# Changing a minibinder against a cytochrome c domain-containing protein

The target is a cytochrome c domain-containing protein from Hyphomicrobiales.

Target sequence: MFRLAVLVAAASLSSAALAADSPSVDFGKHVSIIGGCHDCHTVGYAESNGQIDPDKALKGNPVGYDGPWGTNFAKNLRLTVANMSEDDWVNFAKTFTVGPPMPWFNVHEFNELESRSLYMYIKSLPGDPGPQAPADIPPKK

Starting binder: DEEFEEYVAFMREQAILLARYFKRKGKSVEQFRKAFIAQTAGRLDPEDEARILAEAEEIIRSR

This is the structural model for those sequences.
């Protein structure tokens, strides 16, 4: 009588069972898209109906936003993140404000996983971060 | 001038909206004041800034 040996492979269940429960570059990219970061901070994103040019991704925009405030520019987020630790970024994301049209109040709604993942994504972007966007221009007195 | 007076009027309205936001979020007058000053970045004359802040801060203090 042959005994059938059932090999129970102990599959490591370390599969990404809850990738949304740990920070990641891929989730950070998702946050950057649905959070609207590229709308203003990535040149060509809106005009291309959502293509992210890696040479422009989150480098800010040299074309400003005019209003009663004068002209405000979307800043280079690669430089912003480079000057902060991950923990400093999480605190900054909860508390910062800037003038229009930046929707800082949406960034305040990020949870810790979203904020940490966004930091990781921005830090992962390759190449020279480039220069800062132009300084904001006040209204004429 | 007219452009600057438009800015002052705009920032008064923005201060009211910002104070409503900070009240809704349970944030302090100090946090509101810091946030508003970050948005204006020194563009307001001190007298206009003080007047606008005083008006908007009452929103946070009210029940």
């Amino acid at each position: 009588m042959f005994r059938l040996a059932v090999l129970v492979a102990a599959a490591s269940l370390s599969s990404a069972a809850l990738a949304a429960d740990s920070p990641s570059v891929d989730f950070g990219k998702h946050v950057s898209i649905i959070g609207g970061c590229h709308d203003c901070h990535t040149v060509g994103y809106a005009e291309s109906n959502g293509q992210i040019d890696p040479d422009k991704a989150l480098k800010g925009n040299p074309v400003g936003y005019d209003g009663p405030w004068g002209t405000n520019f979307a800043k280079n987020l690669r430089l912003t993140v480079a000057n902060m630790s991950e923990d400093d970024w999480v605190n900054f994301a909860k508390t910062f404000t800037v003038g229009p049209p930046m929707p800082w109040f949406n960034v305040h709604e990020f949870n810790e996983l979203e904020s940490r993942s966004l930091y990781m994504y921005i830090k992962s972007l390759p190449g020279d971060p480039g220069p800062q966007a132009p300084a904001d221009i006040p209204p004429k007195k | 001038d007219e452009e600057f007076e438009e800015y002052v009027a705009f920032m008064r309205e923005q201060a009211i909206l910002l104070a409503r936001y900070f009240k809704r979020k349970g944030k302090s007058v100090e946090q509101f004041r810091k946030a508003f000053i970050a948005q204006t970045a020194g563009r307001l004359d001190p007298e206009d800034e003080a007047r606008i802040l005083a008006e908007a801060e009452e929103i946070i203090r009210s029940r």

All structures and outcomes here come from computed models of the complex, and none is measured.

## Q39W

Binder Q39, in helix 2, lies against target T97, V98 and G99 and hydrogen-bonds to the V98 backbone. With tryptophan here, the prediction falls far behind the starting design, which remains the baseline. W39 keeps those contacts and reaches target W104, but binder Y7 loses target P68, and binder A35 and R43 lose hydrogen bonds to target T97 and W69, respectively. The bulky indole may displace its neighbors.

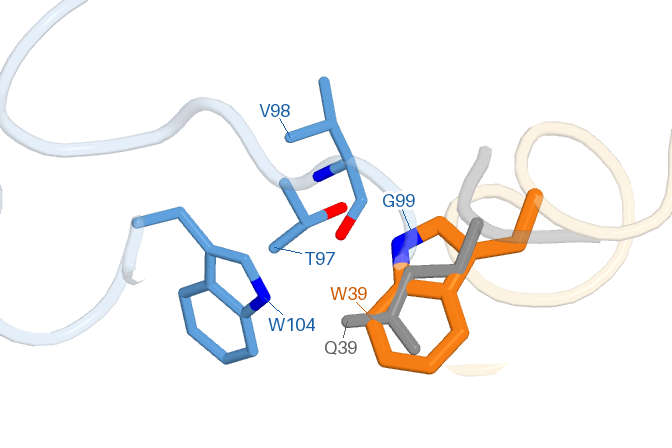
Q39W, with the old side chain gray, the new one orange, and target T97, V98, G99 and W104 blue. Each close-up shows one of several predicted models, with close polar atoms joined by dashes; the text goes by what most predictions agree on, which may be fewer bonds.

## Q39M

Methionine replaces the same glutamine beside the target's T97–G99 loop. This variant comes out far ahead in the prediction and becomes the baseline. M39 gives up the hydrogen bond and touches target V98 and W104. A flexible, nonpolar chain probably fits these hydrophobic residues without crowding.

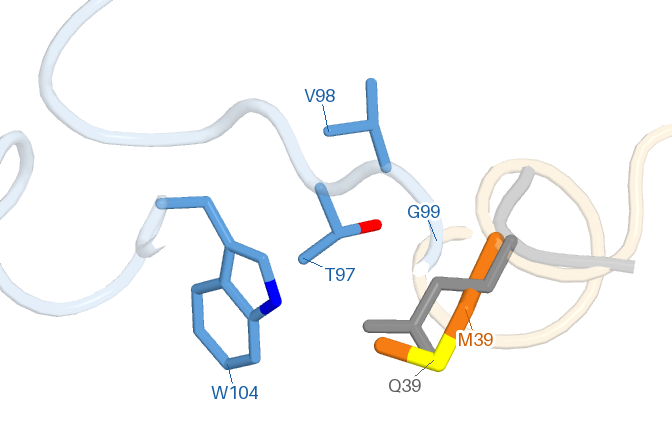
Q39M beside target T97, V98, G99 and W104.

## R43L

Binder R43, in a loop, hydrogen-bonds to target N72 and the W69 backbone, forms a salt bridge with D136 and touches P138. Leucine puts the design far behind in the prediction. Of these contacts only P138 survives, and binder Y7 loses target P68. Nonpolar contact alone apparently cannot replace arginine's polar bonds.

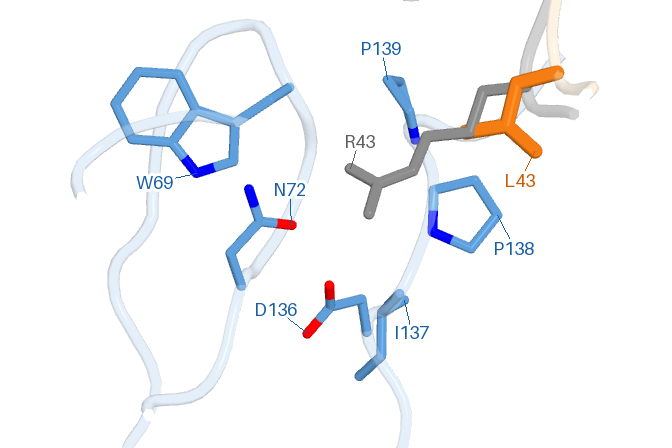
R43L among target W69, N72, D136 and P138.

## Y21H/A38N/R43Y

Binder Y21, in helix 1, rests against target W104 and F105 and hydrogen-bonds to H108. Binder A38, in helix 2, grazes target T97, while binder R43 links target W69, N72 and D136. The variant comes out behind in the prediction. H21 retains only target W104, Y43 only P138, and N38 still grazes T97; binder Y7 loses target P68. Losses at either 21 or 43 could be responsible.

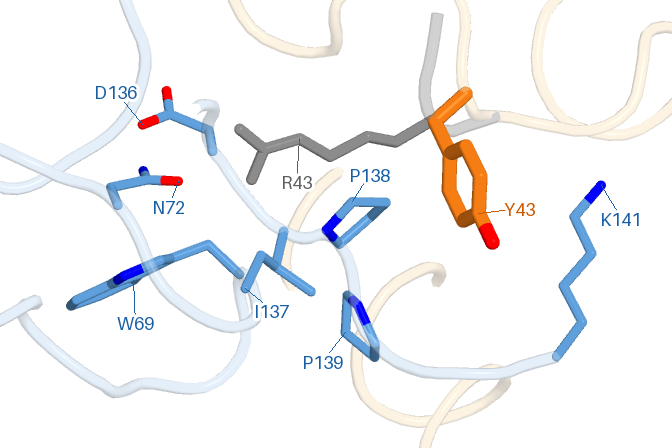
R43Y near target W69, N72, D136 and P138.

## Y7S/L18V/M39K

In binder helix 1, Y7 touches target P68, W69 and P139, and L18 meets target W104, as does binder M39. The prediction places this variant far behind, with no reliable binding arrangement. Shortening two side chains and putting a charge beside a hydrophobic patch could each hurt, but their effects cannot be separated.

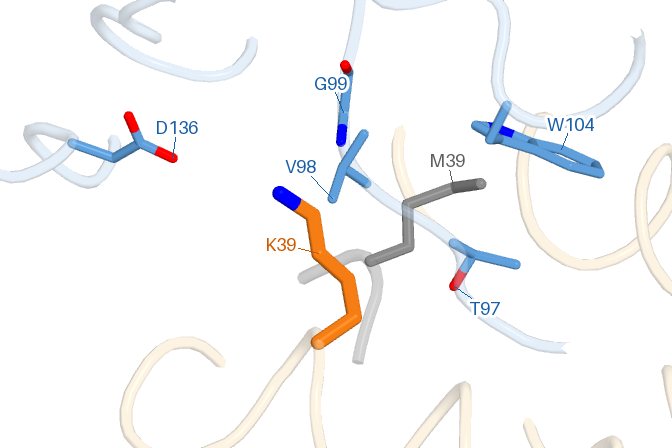
M39K with target V98, W104 and D136.

## F10R

Binder F10, in helix 1, sits against target P68, W69 and P100. Arginine comes out far behind in the prediction, and the binder's placement becomes uncertain. A surface of proline and tryptophan rings likely suits phenylalanine much better than a charged chain.

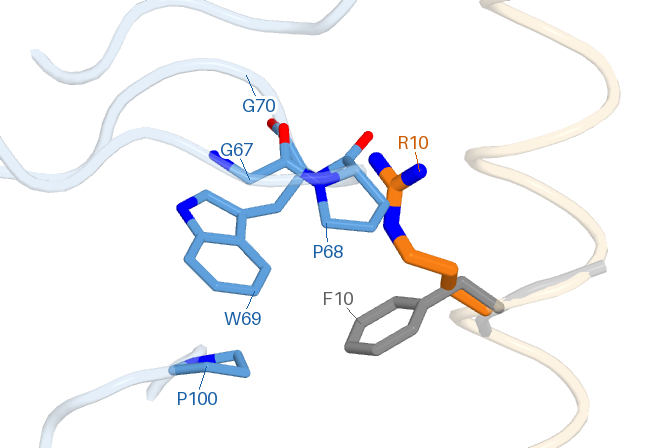
F10R laid onto the earlier design's pose, near target P68, W69 and P100.

## A35M/M39I/D45G

Binder A35, in helix 2, touches target T97 and hydrogen-bonds to it through its backbone. Binder M39 meets target V98 and W104, and binder loop residue D45 pairs with target K141. Together the changes land far behind in the prediction, leaving no dependable contacts to inspect. Crowding at 35, branching at 39 and the removed salt bridge are all possible causes.

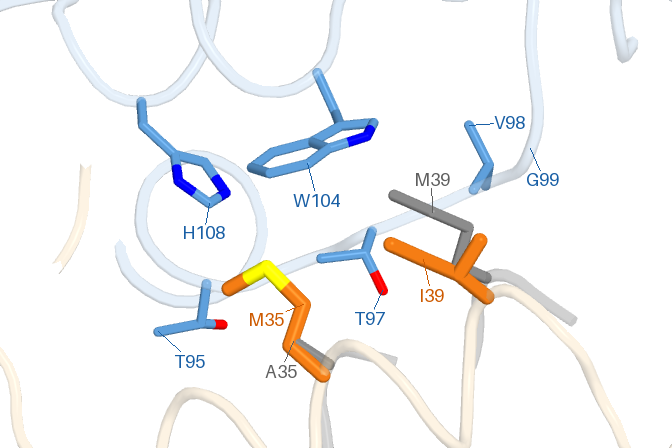
M39I and A35M near target T97, V98 and W104.

## Y7H/F10L/A38S

Binder Y7 and F10 share target P68 and W69, while binder A38 brushes target T97. This variant also finishes far behind in the prediction. The complex is too uncertain to interpret, though smaller side chains at 7 and 10 plausibly cover the target's rings less well.

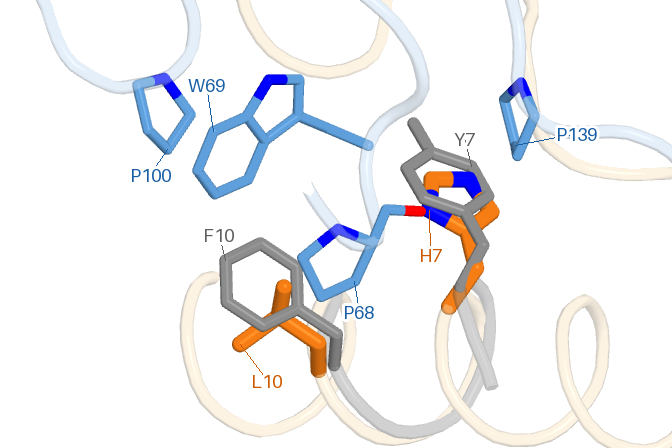
Y7H and F10L beside target P68, W69, P100 and P139.

## Y7I

Only binder Y7 changes here, at its contact with target P68, W69 and P139. Isoleucine leaves the design far behind in the prediction, without a trustworthy placement. Hydrophobicity alone seems insufficient; tyrosine's reach or flat ring may matter.

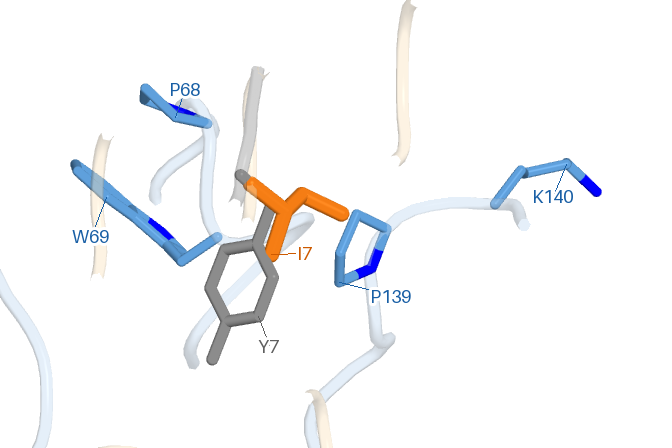
Y7I laid onto the earlier design's pose, near target P68, W69 and P139.

## M39Y

Tyrosine replaces binder M39, which touches target V98 and W104. The prediction is about level with the baseline, so methionine stays. Y39 keeps target V98 and trades W104 for G99 and P100, while binder R43 gains target P139. These exchanges may balance out, and the site appears able to hold a ring smaller than tryptophan's.

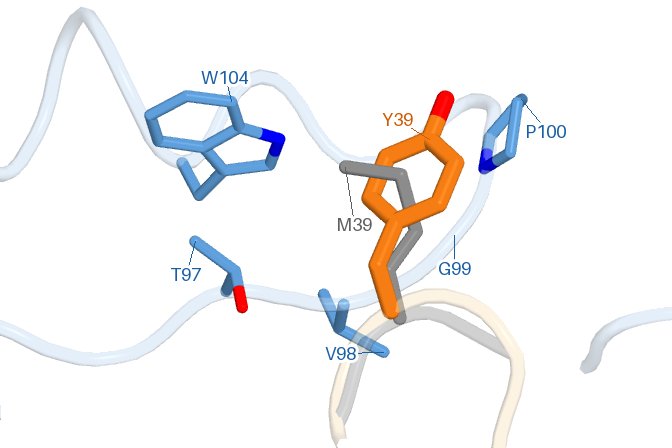
M39Y alongside target V98, G99, P100 and W104.

## F10W/A35K/M39R

Binder F10 meets target P68, W69 and P100; binder A35 and M39 meet target T97, V98 and W104. In the prediction, the variant drops far behind and has no well-defined binding mode. The larger ring or the new positive charges may fit poorly, but no single change can be blamed.

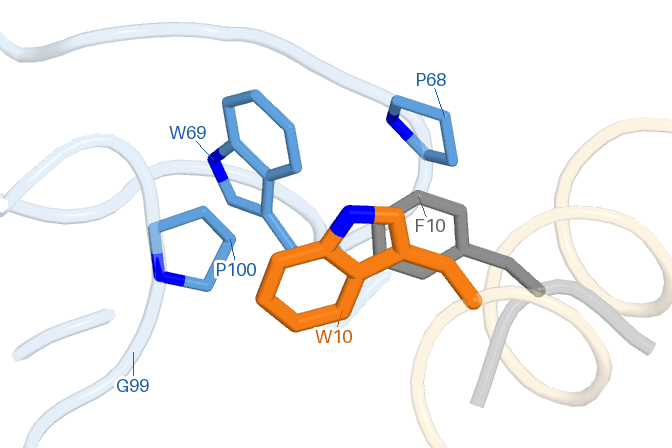
F10W near target P68, W69, G99 and P100.

## F4W/Q14E/R51A

Binder F4, early in helix 1, touches target K141. Binder Q14 (helix 1) and R51 (helix 3) make no consistent target contact. The variant comes out roughly even in the prediction and is not kept. W4 spans target P139, K140 and K141, and E14 skims P100. However, binder R43 loses its bonds to target N72 and D136, and binder Y7 loses target P68, perhaps cancelling the gains.

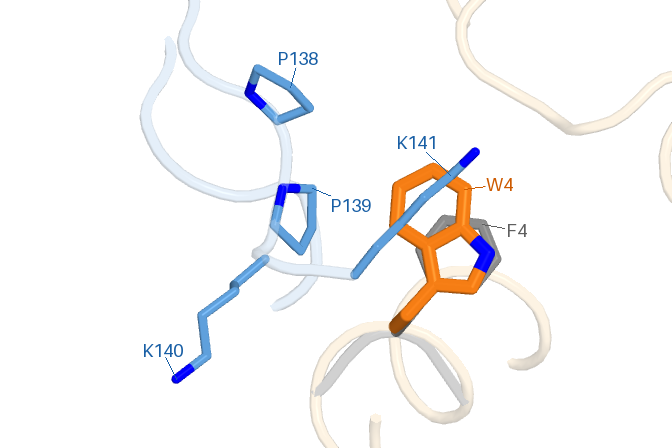
F4W against target P138 through K141.

## E3I/F4M/R43N

Binder E3 and F4 touch target K140 and K141, respectively, and binder R43 bonds to target W69, N72 and D136. The combination falls far behind in the prediction. I3 only brushes target P139 and K140, M4 touches K140, and N43 meets P138 and P139 without polar bonds. As with R43L, losing those bonds probably contributes.

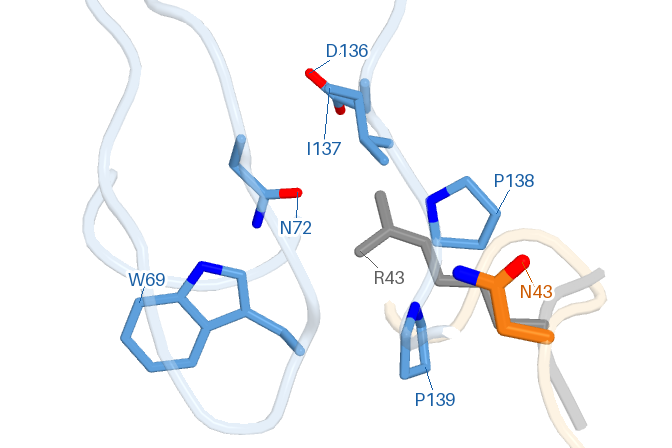
R43N among target W69, N72, D136, P138 and P139.

## Y7V

Valine replaces binder Y7 against target P68, W69 and P139. It comes out far behind in the prediction, with no convincing bound position. Like isoleucine, this short, branched chain probably cannot span the surface that tyrosine covers.

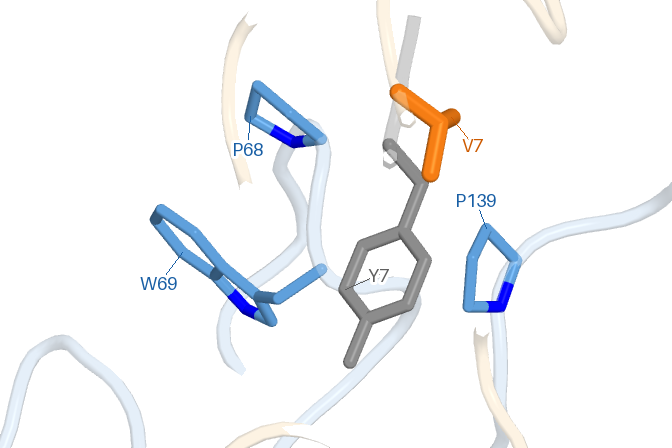
Y7V beside target P68, W69 and P139.

## F4Y/Y21V/A38H

Binder F4 touches target K141, binder Y21 engages target W104, F105 and H108, and binder A38 grazes target T97. The prediction puts this variant far behind and cannot place it reliably. Removing the ring and hydroxyl of Y21 is a plausible cause, although the other changes may contribute.

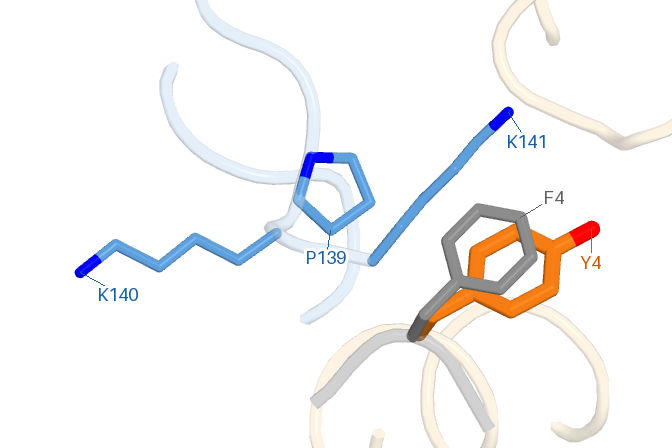
F4Y near target P139, K140 and K141.

## F4W/A41E/R43Y

Binder F4 touches target K141, binder loop residue A41 has no regular partner, and binder R43 bonds to target W69, N72 and D136. This variant comes out ahead in the prediction, and all three changes join the baseline. W4 extends along target P139 through K141, while Y43 touches target P138 and hydrogen-bonds to the D136 backbone. Binder Y7 loses target P68.

The earlier Y43 variant lacks that hydrogen bond, and the earlier W4 variant is only level, so the gain may depend on the combination. Binder E41 touches target D136 despite their like charges; the contacts do not explain why this is tolerated.

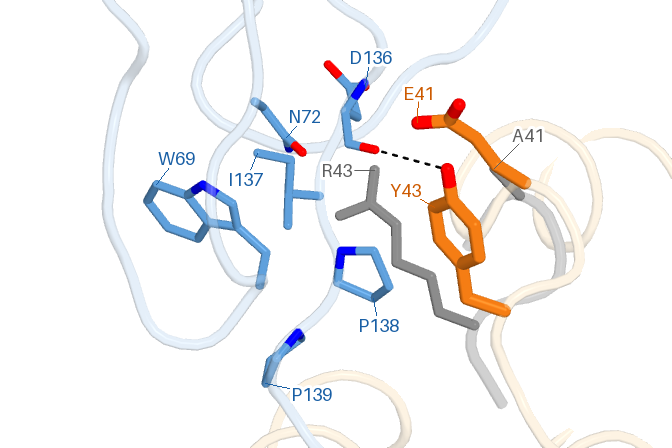
R43Y and A41E near target W69, N72, D136 and P138.

## A38N

Binder A38 makes only glancing contact with target T97. Asparagine leaves the prediction about unchanged, so alanine stays. N38 touches T97 just as lightly, suggesting a peripheral position.

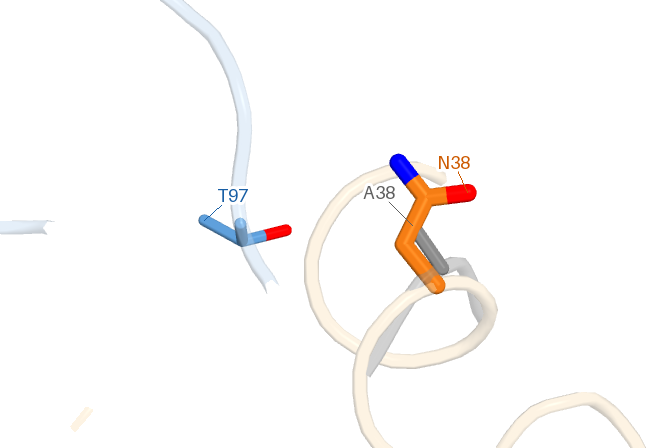
A38N beside target T97.

## The resulting design

The best design overall is F4W/Q39M/A41E/R43Y, which comes out far ahead of the start in the prediction, with a confidently modelled interface.

Final binder: DEEWEEYVAFMREQAILLARYFKRKGKSVEQFRKAFIAMTEGYLDPEDEARILAEAEEIIRSR

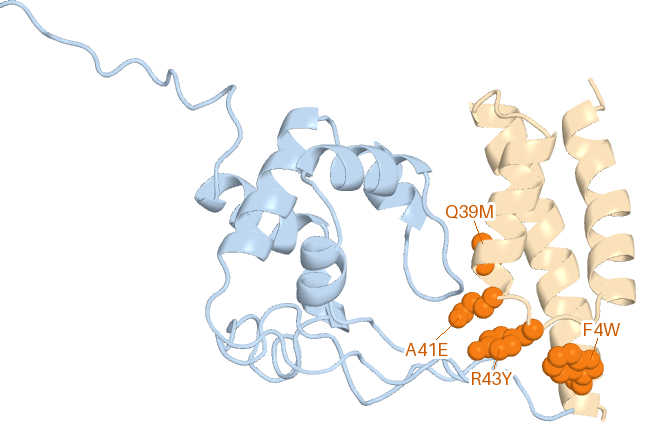
The final complex, with the target pale blue, the binder pale orange and the changed side chains as orange spheres.

## What this target wants from a binder

The predictions favor aromatic side chains on binder helix 1: Y7 against target W69 and P139, and F10 against target P68, W69 and P100. Around target W104, they favor methionine at binder position 39, with tyrosine about equal. Keeping binder L18 and Y21 also appears favorable, though both are changed only in combinations.

At binder position 43, the predictions favor a side chain that hydrogen-bonds to the target backbone: arginine, or tyrosine when accompanied by W4 and E41. The final model also keeps binder A35 against target T97, and salt bridges from binder K25 and D45 to target E109 and K141, although their individual value is untested.

The predictions disfavor branched aliphatic residues at 7, arginine at 10, tryptophan at 39 and leucine at 43. Combinations placing a positive charge at 39 also fare poorly.